# Side-chain changes in a minibinder against a MarR family regulator

The target was a MarR family transcriptional regulator from Mycobacteriales, possibly a single domain of it. The binder was a three-helix protein of 76 residues.

Target sequence: MEQATEPIPAGERLADIVVAVSRLNRLAGVIGGVDLPHAVMRALGTLDEYGALRISEFARIDRCSQPSATALIARLTEAGLATRTKDPGDSRAVVVTLTPAGRARLAAARENLGNSLAARLSDFDPVALTRLSADLDDLIGALKKHS

Starting binder: SNNFTPREMVNLIKVLIWEYKEALKAGKSKKAEEIKEEIKELLSLLDRAVKLDKAPDVDEEEYKKIQKEVKEKLSQ

Here is the predicted structure of the unmutated complex.
């Protein structure tokens, strides 16, 4: 439970955390339980986290080419999960947002993933899960404030 | 014209297969057929890139897997 009280290189600890999260994400993908392609799940998550985004901003955050971002957004729009609107503050700009259906589909996919993972962790301490989730949220929040 | 890298073609084909299945579930046969043709066009471009050794970011196992998935999912 308790963290180390001695100085530990913060950079090394942060790198270890990122590696562990990456491994967890890959394992979650193998375990499955989500009826969406990885690219779709990631895109819905990006739009949920950042809100309205221009396609160029989406491409930068998702680290894909603008043609790829455009194609993916077009598919989400066709599926009713996202929509393009003009930016009220700049009528020359188009932004992408989740629709209510997009938010609902993301929530359902996250719930299915969580249920699939929980089925494999019946012996894992639920208090530890709560603490881990809160600490990761705090870390992410701290990193966003310094950007 | 096609601006996709071979890696992006693989990713888009997977998304289009998902859309194809969704269209079939919704009873949108005309839409599903349009998506099927788009999948075939992208796979043809990917096949050409692989044949010309211009797809270093897509290994042979992944290429074979996507070919099989397209064949199976589009009711070959």
């Amino acid at each position: 439970m308790e963290q180390a009280t001695e100085p530990i290189p913060a950079g090394e600890r942060l790198a270890d955390i990122v590696v562990a999260v990456s491994r967890l994400n890959r394992l979650a993908g193998v375990i499955g339980g989500v009826d969406l392609p990885h690219a779709v799940m990631r895109a819905l998550g990006t739009l949920d986290e950042y809100g309205a985004l221009r396609i160029s901003e989406f491409a930068r955050i998702d680290r894909c080419s603008q043609p790829s971002a455009t194609a993916l957004i077009a598919r989400l729009t066709e599926a009713g999960l996202a929509t393009r609107t003009k930016d009220p503050g700049d009528s020359r700009a188009v932004v992408v947002t989740l629709t209510p259906a997009g938010r609902a589909r993301l929530a359902a996919a996250r719930e299915n993933l969580g249920n699939s993972l929980a089925a494999r962790l019946s012996d894992f301490d639920p208090v530890a899960l709560t603490r881990l989730s809160a600490d990761l949220d705090d870390l992410i929040g701290a990193l966003k404030k310094h950007s | 014209s096609n601006n996709f890298t071979p890696r992006e073609m693989v990713n888009l084909i997977k998304v289009l297969i998902w859309e194809y299945k969704e269209a079939l579930k919704a009873g949108k046969s005309k839409k599903a057929e349009e998506i099927k043709e788009e999948i075939k066009e992208l796979l043809s471009l990917l096949d050409r890139a692989v044949k010309l050794d211009k797809a270093p970011d897509v290994d042979e196992e992944e290429y074979k897997k996507i070919q099989k998935e397209v064949k199976e999912k589009l009711s070959q």

The target site combined helical residues, including Val40, Ala71, Leu72, Arg75 and Glu78, with loop residues such as Leu36, Pro37 and Ser65. All structures and binding effects were computed, and none was tested experimentally. Each variant was built on and compared with the working design, the best one up to that point.

## K68E

Binder Lys68, in helix 3, had no stable target contact. K68E was predicted to bind about as tightly as the starting design and was not kept. Glutamate made no contact either, which probably explains the tolerance of a reversed charge.

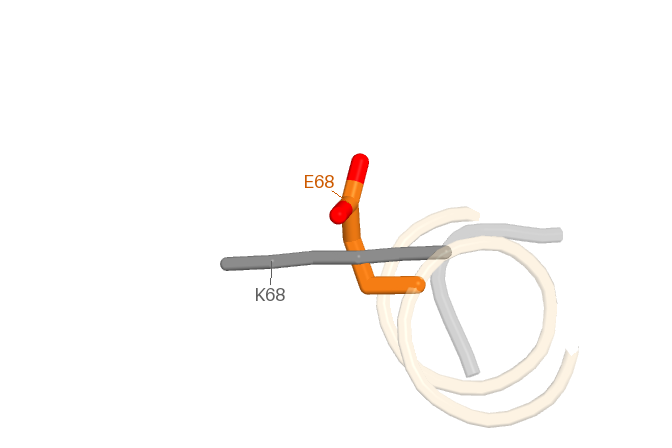
K68E, with no target residue near enough to draw; close-ups show old side chains in gray, new ones in orange and target residues in blue. These views use one predicted model apiece and draw its polar contacts as dashes; the text follows the consensus of the predictions, so the two can differ.

## K31A

Binder Lys31, in helix 2, formed a salt bridge with target Glu78 and lay near the like-charged Arg75. Predicted affinity for K31A fell sharply. The variant could not be placed reliably on the target. Alanine lacks lysine's reach and charge, and either may have mattered beside Glu78.

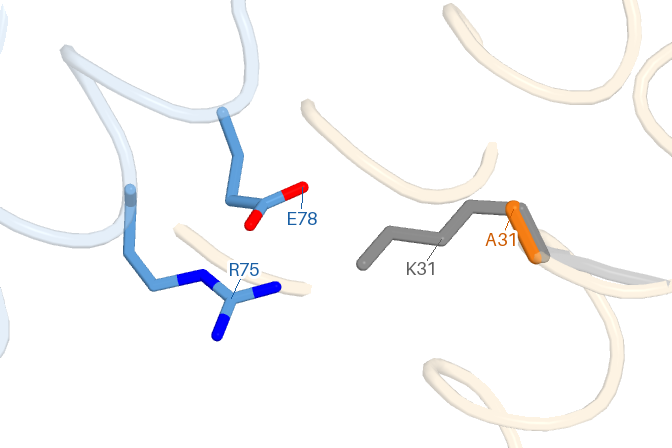
K31A overlaid on the earlier pose, with target Arg75 and Glu78.

## L12M+D53A

Binder Leu12, in helix 1, rested against target Ala71, while Asp53 in helix 2 had no lasting contact. The variant's modeled affinity increased, and it became the working design. Met12 touched both Ala71 and Leu72, Ala53 stayed off the interface, and binder Glu8 gained a hydrogen bond to the target Ser65 backbone. Methionine's longer, flexible chain may have filled this apolar patch better, but neither change was tested alone.

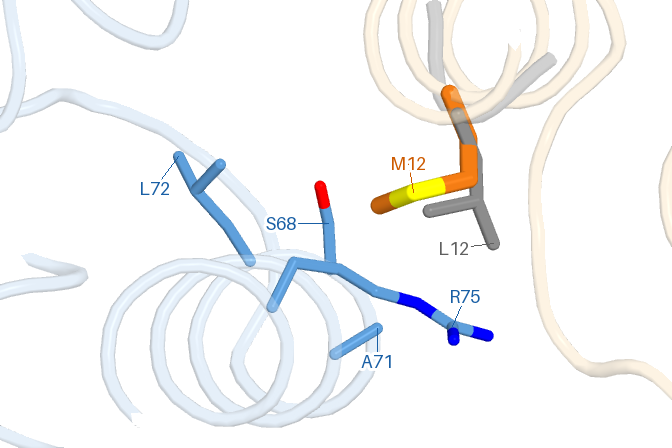
L12M with target Ser68, Ala71, Leu72 and Arg75.

## V15T

Binder Val15, in helix 1, contacted target Val40, Leu72 and Arg75. The computed effect of V15T was unfavorable. Threonine retained Val40 and Arg75 but lost Leu72. Although similar to valine in shape, it carries a hydroxyl that was probably costly to bury among apolar groups.

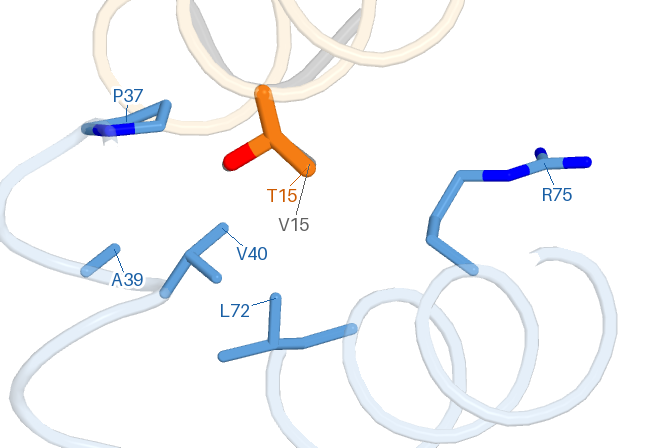
V15T with target Pro37, Ala39, Val40, Leu72 and Arg75.

## L16D

Binder Leu16, in helix 1, lay against target Arg75. L16D was expected to bind more loosely than the working design. Aspartate formed a salt bridge with Arg75, and binder Met12 traded its Leu72 contact for Arg75. The new charge pair may not have repaid aspartate's desolvation cost and low helix propensity.

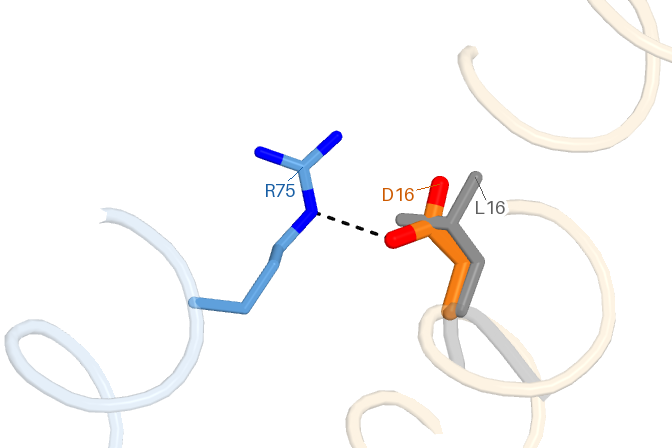
L16D with target Arg75.

## W18F

Binder Trp18, in helix 1, covered target Leu36, Pro37, Val40 and Leu81. Predicted affinity for W18F dropped steeply. No dependable binding mode emerged, suggesting that a single aromatic ring was too small for this broad hydrophobic patch.

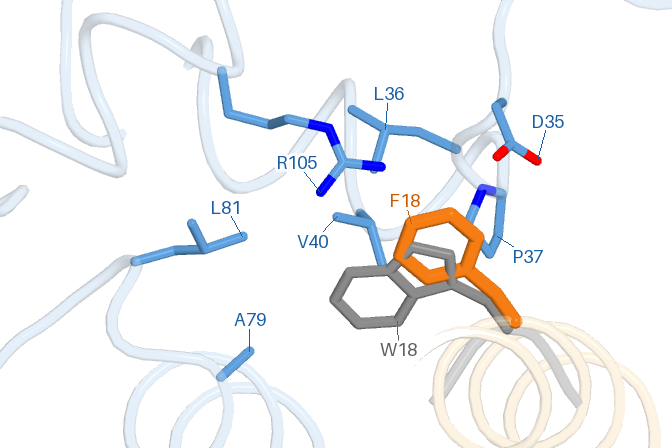
W18F overlaid on the earlier pose, with target Asp35, Leu36, Pro37, Val40, Ala79, Leu81 and Arg105.

## Y20R

Binder Tyr20, in helix 1, had no persistent target contact. Modeled affinity increased with Y20R, which joined L12M+D53A in the working design. Arginine also stayed off the target, so contacts did not explain the gain. An effect on the binder's own helix or charge was possible.

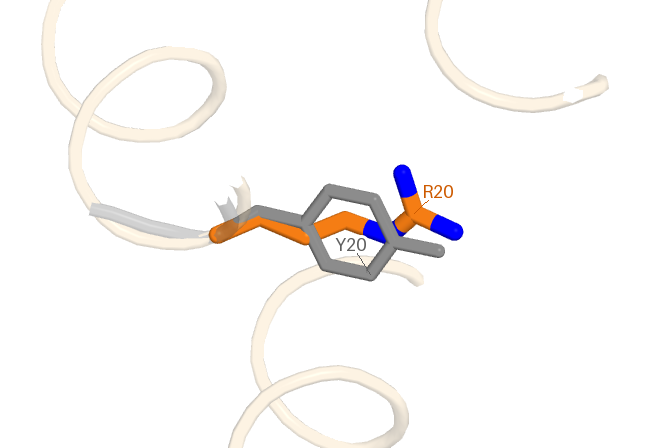
Y20R, with no target residue near enough to draw.

## P56G

Binder Pro56 sat in a loop without a stable target contact. The computed effect of P56G was unfavorable. Glycine made no contact, and the packing that binder Glu19 gained against target Arg75 did not explain the decline. Replacing rigid proline may have loosened the loop between helices 2 and 3.

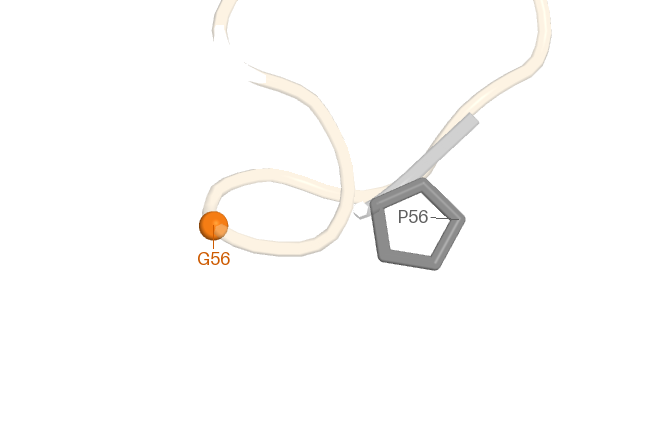
P56G, with the earlier binder overlaid on the new pose and no target residue near enough to draw.

## E8I+K31E

Binder Glu8, in helix 1, hydrogen-bonded to the side chain and backbone of target Ser65 and touched Ser68. Binder Lys31 lay against target Glu78, near Arg75. The variant was predicted to bind far more loosely, and its position on the target was uncertain. Isoleucine's side chain cannot hydrogen-bond, and Glu31 could repel Glu78, but the two effects were not separable.

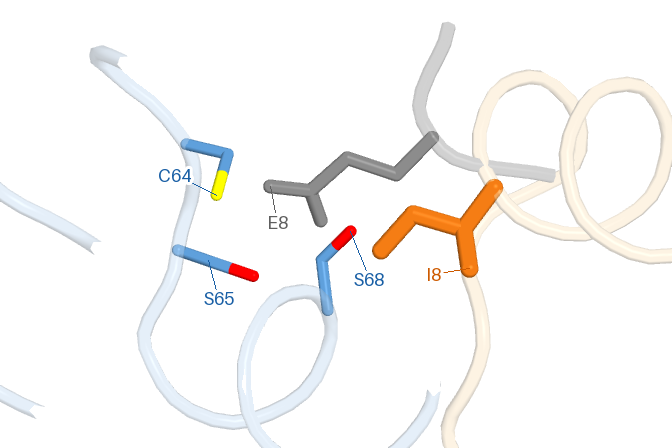
E8I with target Cys64, Ser65 and Ser68.

## R7Q+K54E

Neither binder Arg7 in helix 1 nor Lys54 in helix 2 held a target contact. Predicted affinity stayed about the same, and the pair was not adopted. Both replacements remained off the interface, where the shift toward negative charge apparently mattered little.

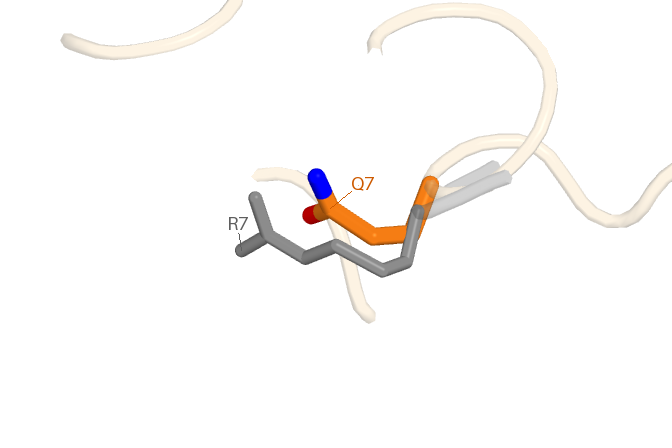
R7Q, with no target residue near enough to draw.

## Q67N

Binder Gln67, in helix 3, made no lasting target contact. Modeled affinity was essentially maintained with Q67N, leaving the working design unchanged. The shorter amide also made none. Binder Lys31 stopped packing against target Glu78, suggesting that this particular contact was dispensable.

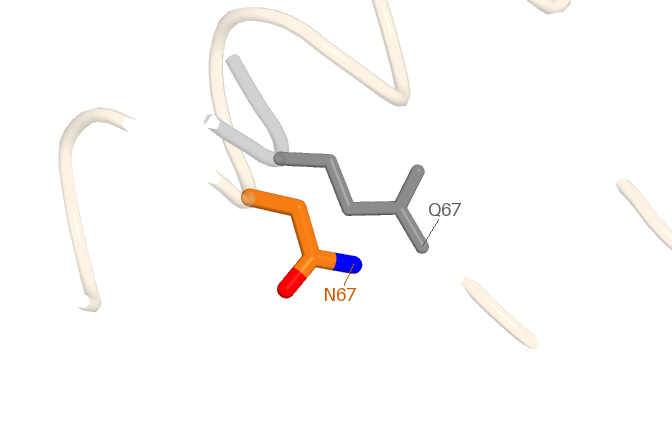
Q67N, with no target residue near enough to draw.

## K14W

Binder Lys14, in helix 1, only grazed target Pro37. The computed effect of K14W was neutral, and it was not retained. Tryptophan likewise just brushed Pro37, so its bulk apparently added little. Elsewhere, binder Asn3 and Glu8 gained contacts with target Ser65, and Asn11 with Ala39. Binder Val15, Leu16 and Lys31 lost their packing against Leu72, Arg75 and Glu78, respectively.

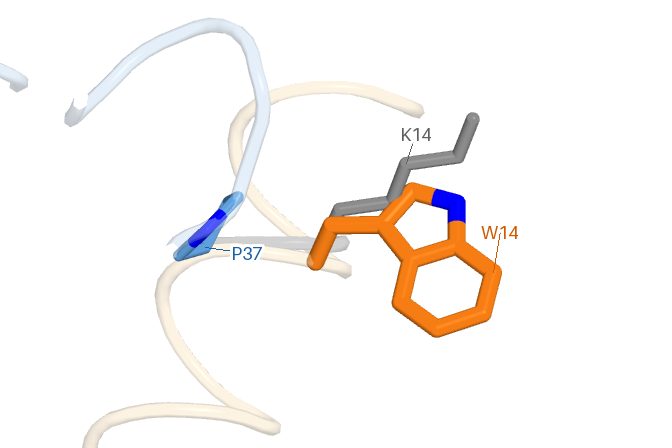
K14W with target Pro37.

## M12G

Binder Met12 contacted target Ala71 and Leu72. M12G was expected to bind much more weakly than the working design. Glycine held neither contact, and binder Val15 and Lys31 lost their packing against Leu72 and Glu78. Binder Glu19 and Lys73 gained contacts with target Arg75 without compensating. Glycine probably left the apolar patch uncovered and destabilized helix 1.

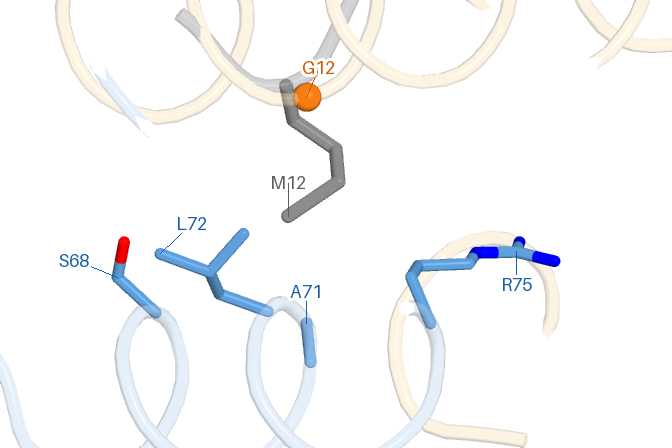
M12G with target Ser68, Ala71, Leu72 and Arg75.

## W18L+E38Y

Binder Trp18 spanned target Leu36, Pro37, Val40 and Leu81, while binder Glu38 in helix 2 formed a salt bridge with target Arg75. Predicted affinity fell sharply, and no reliable complex was obtained. A smaller residue at position 18 was a plausible cause given W18F, although E38Y could also have contributed.

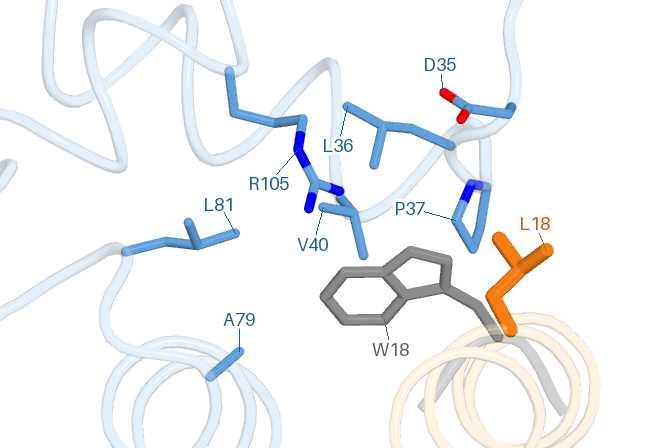
W18L overlaid on the earlier pose, with target Asp35, Leu36, Pro37, Val40, Ala79, Leu81 and Arg105.

## V15I

Binder Val15 sat against target Val40, Leu72 and Arg75. Modeled affinity decreased greatly with V15I. Isoleucine kept Val40 and Arg75 but lost Leu72, while binder Glu19 gained packing against Arg75. K14W had lost the same Leu72 contact harmlessly, so crowding by the extra carbon was a likelier cause. Together with V15T, this suggested a position sensitive to both size and polarity.

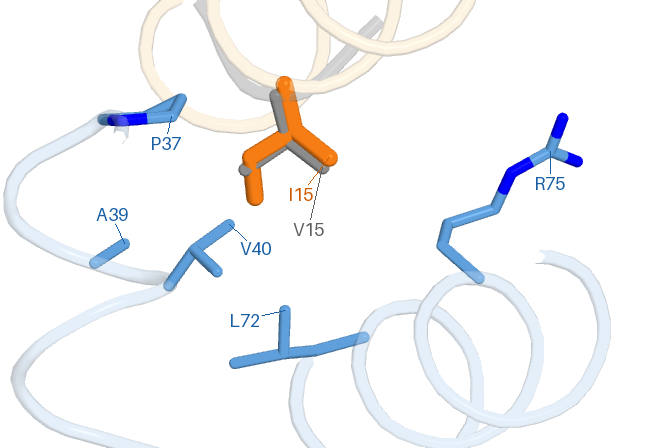
V15I with target Pro37, Ala39, Val40, Leu72 and Arg75.

## N3Y+K21N+E38Q+Q67N

Binder Asn3, in the N-terminal loop, touched target Pro67, and binder Glu38 paired with target Arg75. Binder Lys21 in helix 1 and Gln67 had no stable contacts. The computed effect was favorable, and all four changes entered the working design.

Tyr3 made a backbone hydrogen bond to target Ser65, Gln38 only brushed Arg75, and both new asparagines stayed off the interface. Binder Ser1 gained a backbone-to-backbone hydrogen bond with target Gln66, Asn11 reached Ala39, and Met12 reached Arg75. Binder Val15, Leu16 and Lys31 lost packing against Leu72, Arg75 and Glu78. Better anchoring of the N-terminus may have helped, but no single change could be credited, and Q67N alone had been neutral.

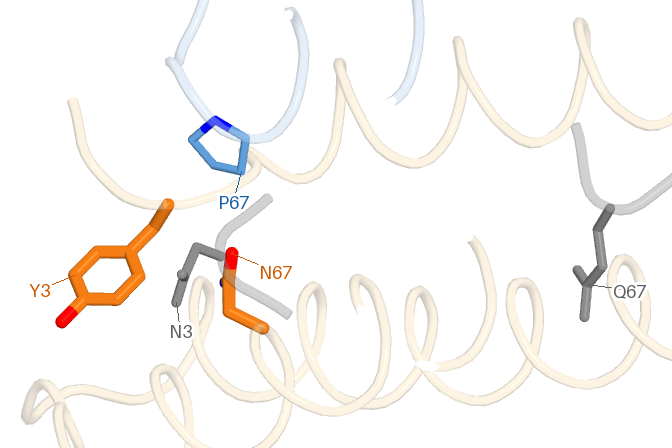
N3Y and Q67N with target Pro67.

## Final design

The best design carried N3Y+L12M+Y20R+K21N+E38Q+D53A+Q67N. It was predicted to bind far better than the starting design, with a confidently modeled interface.

Final binder: SNYFTPREMVNMIKVLIWERNEALKAGKSKKAEEIKEQIKELLSLLDRAVKLAKAPDVDEEEYKKINKEVKEKLSQ

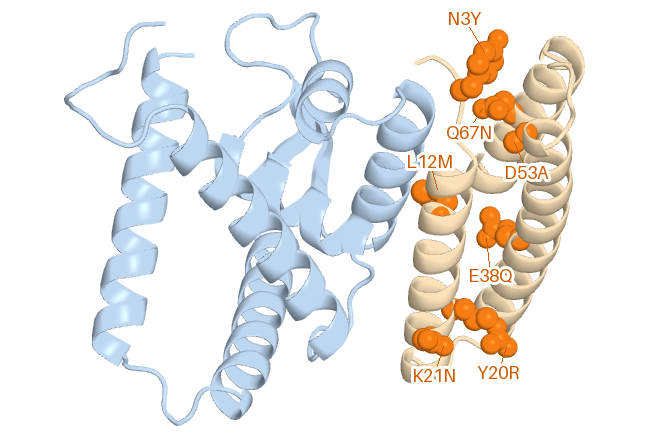
The final complex, with the target in pale blue, the binder in pale orange and side chains that differ from the start as orange spheres.

## What the predictions favor

The predictions favor an interface carried by apolar side chains on binder helix 1. They call for tryptophan at position 18 over target Leu36, Pro37, Val40 and Leu81, compact valine at 15 against Val40 and Arg75, and a sizable hydrophobic residue such as methionine at 12 against Ala71 and Leu72.

Around this core, they support keeping Lys31 near target Glu78 and, less directly, Glu8 as a hydrogen-bond partner for Ser65. The final model also placed binder Phe4 against target Pro67 and Ala71, with salt bridges from binder Glu19 and Lys25 to target Arg75 and Asp35, though none of these three was varied. Away from the interface, Arg20 and Pro56 were preferred.

The predictions argue against shrinking Trp18, enlarging Val15 or making it polar, truncating Lys31, and placing glycine at 12 or 56. Salt bridges to Arg75 were a poor guide: the variant that added one at position 16 was predicted to be weaker, and the best design gave up the one at position 38.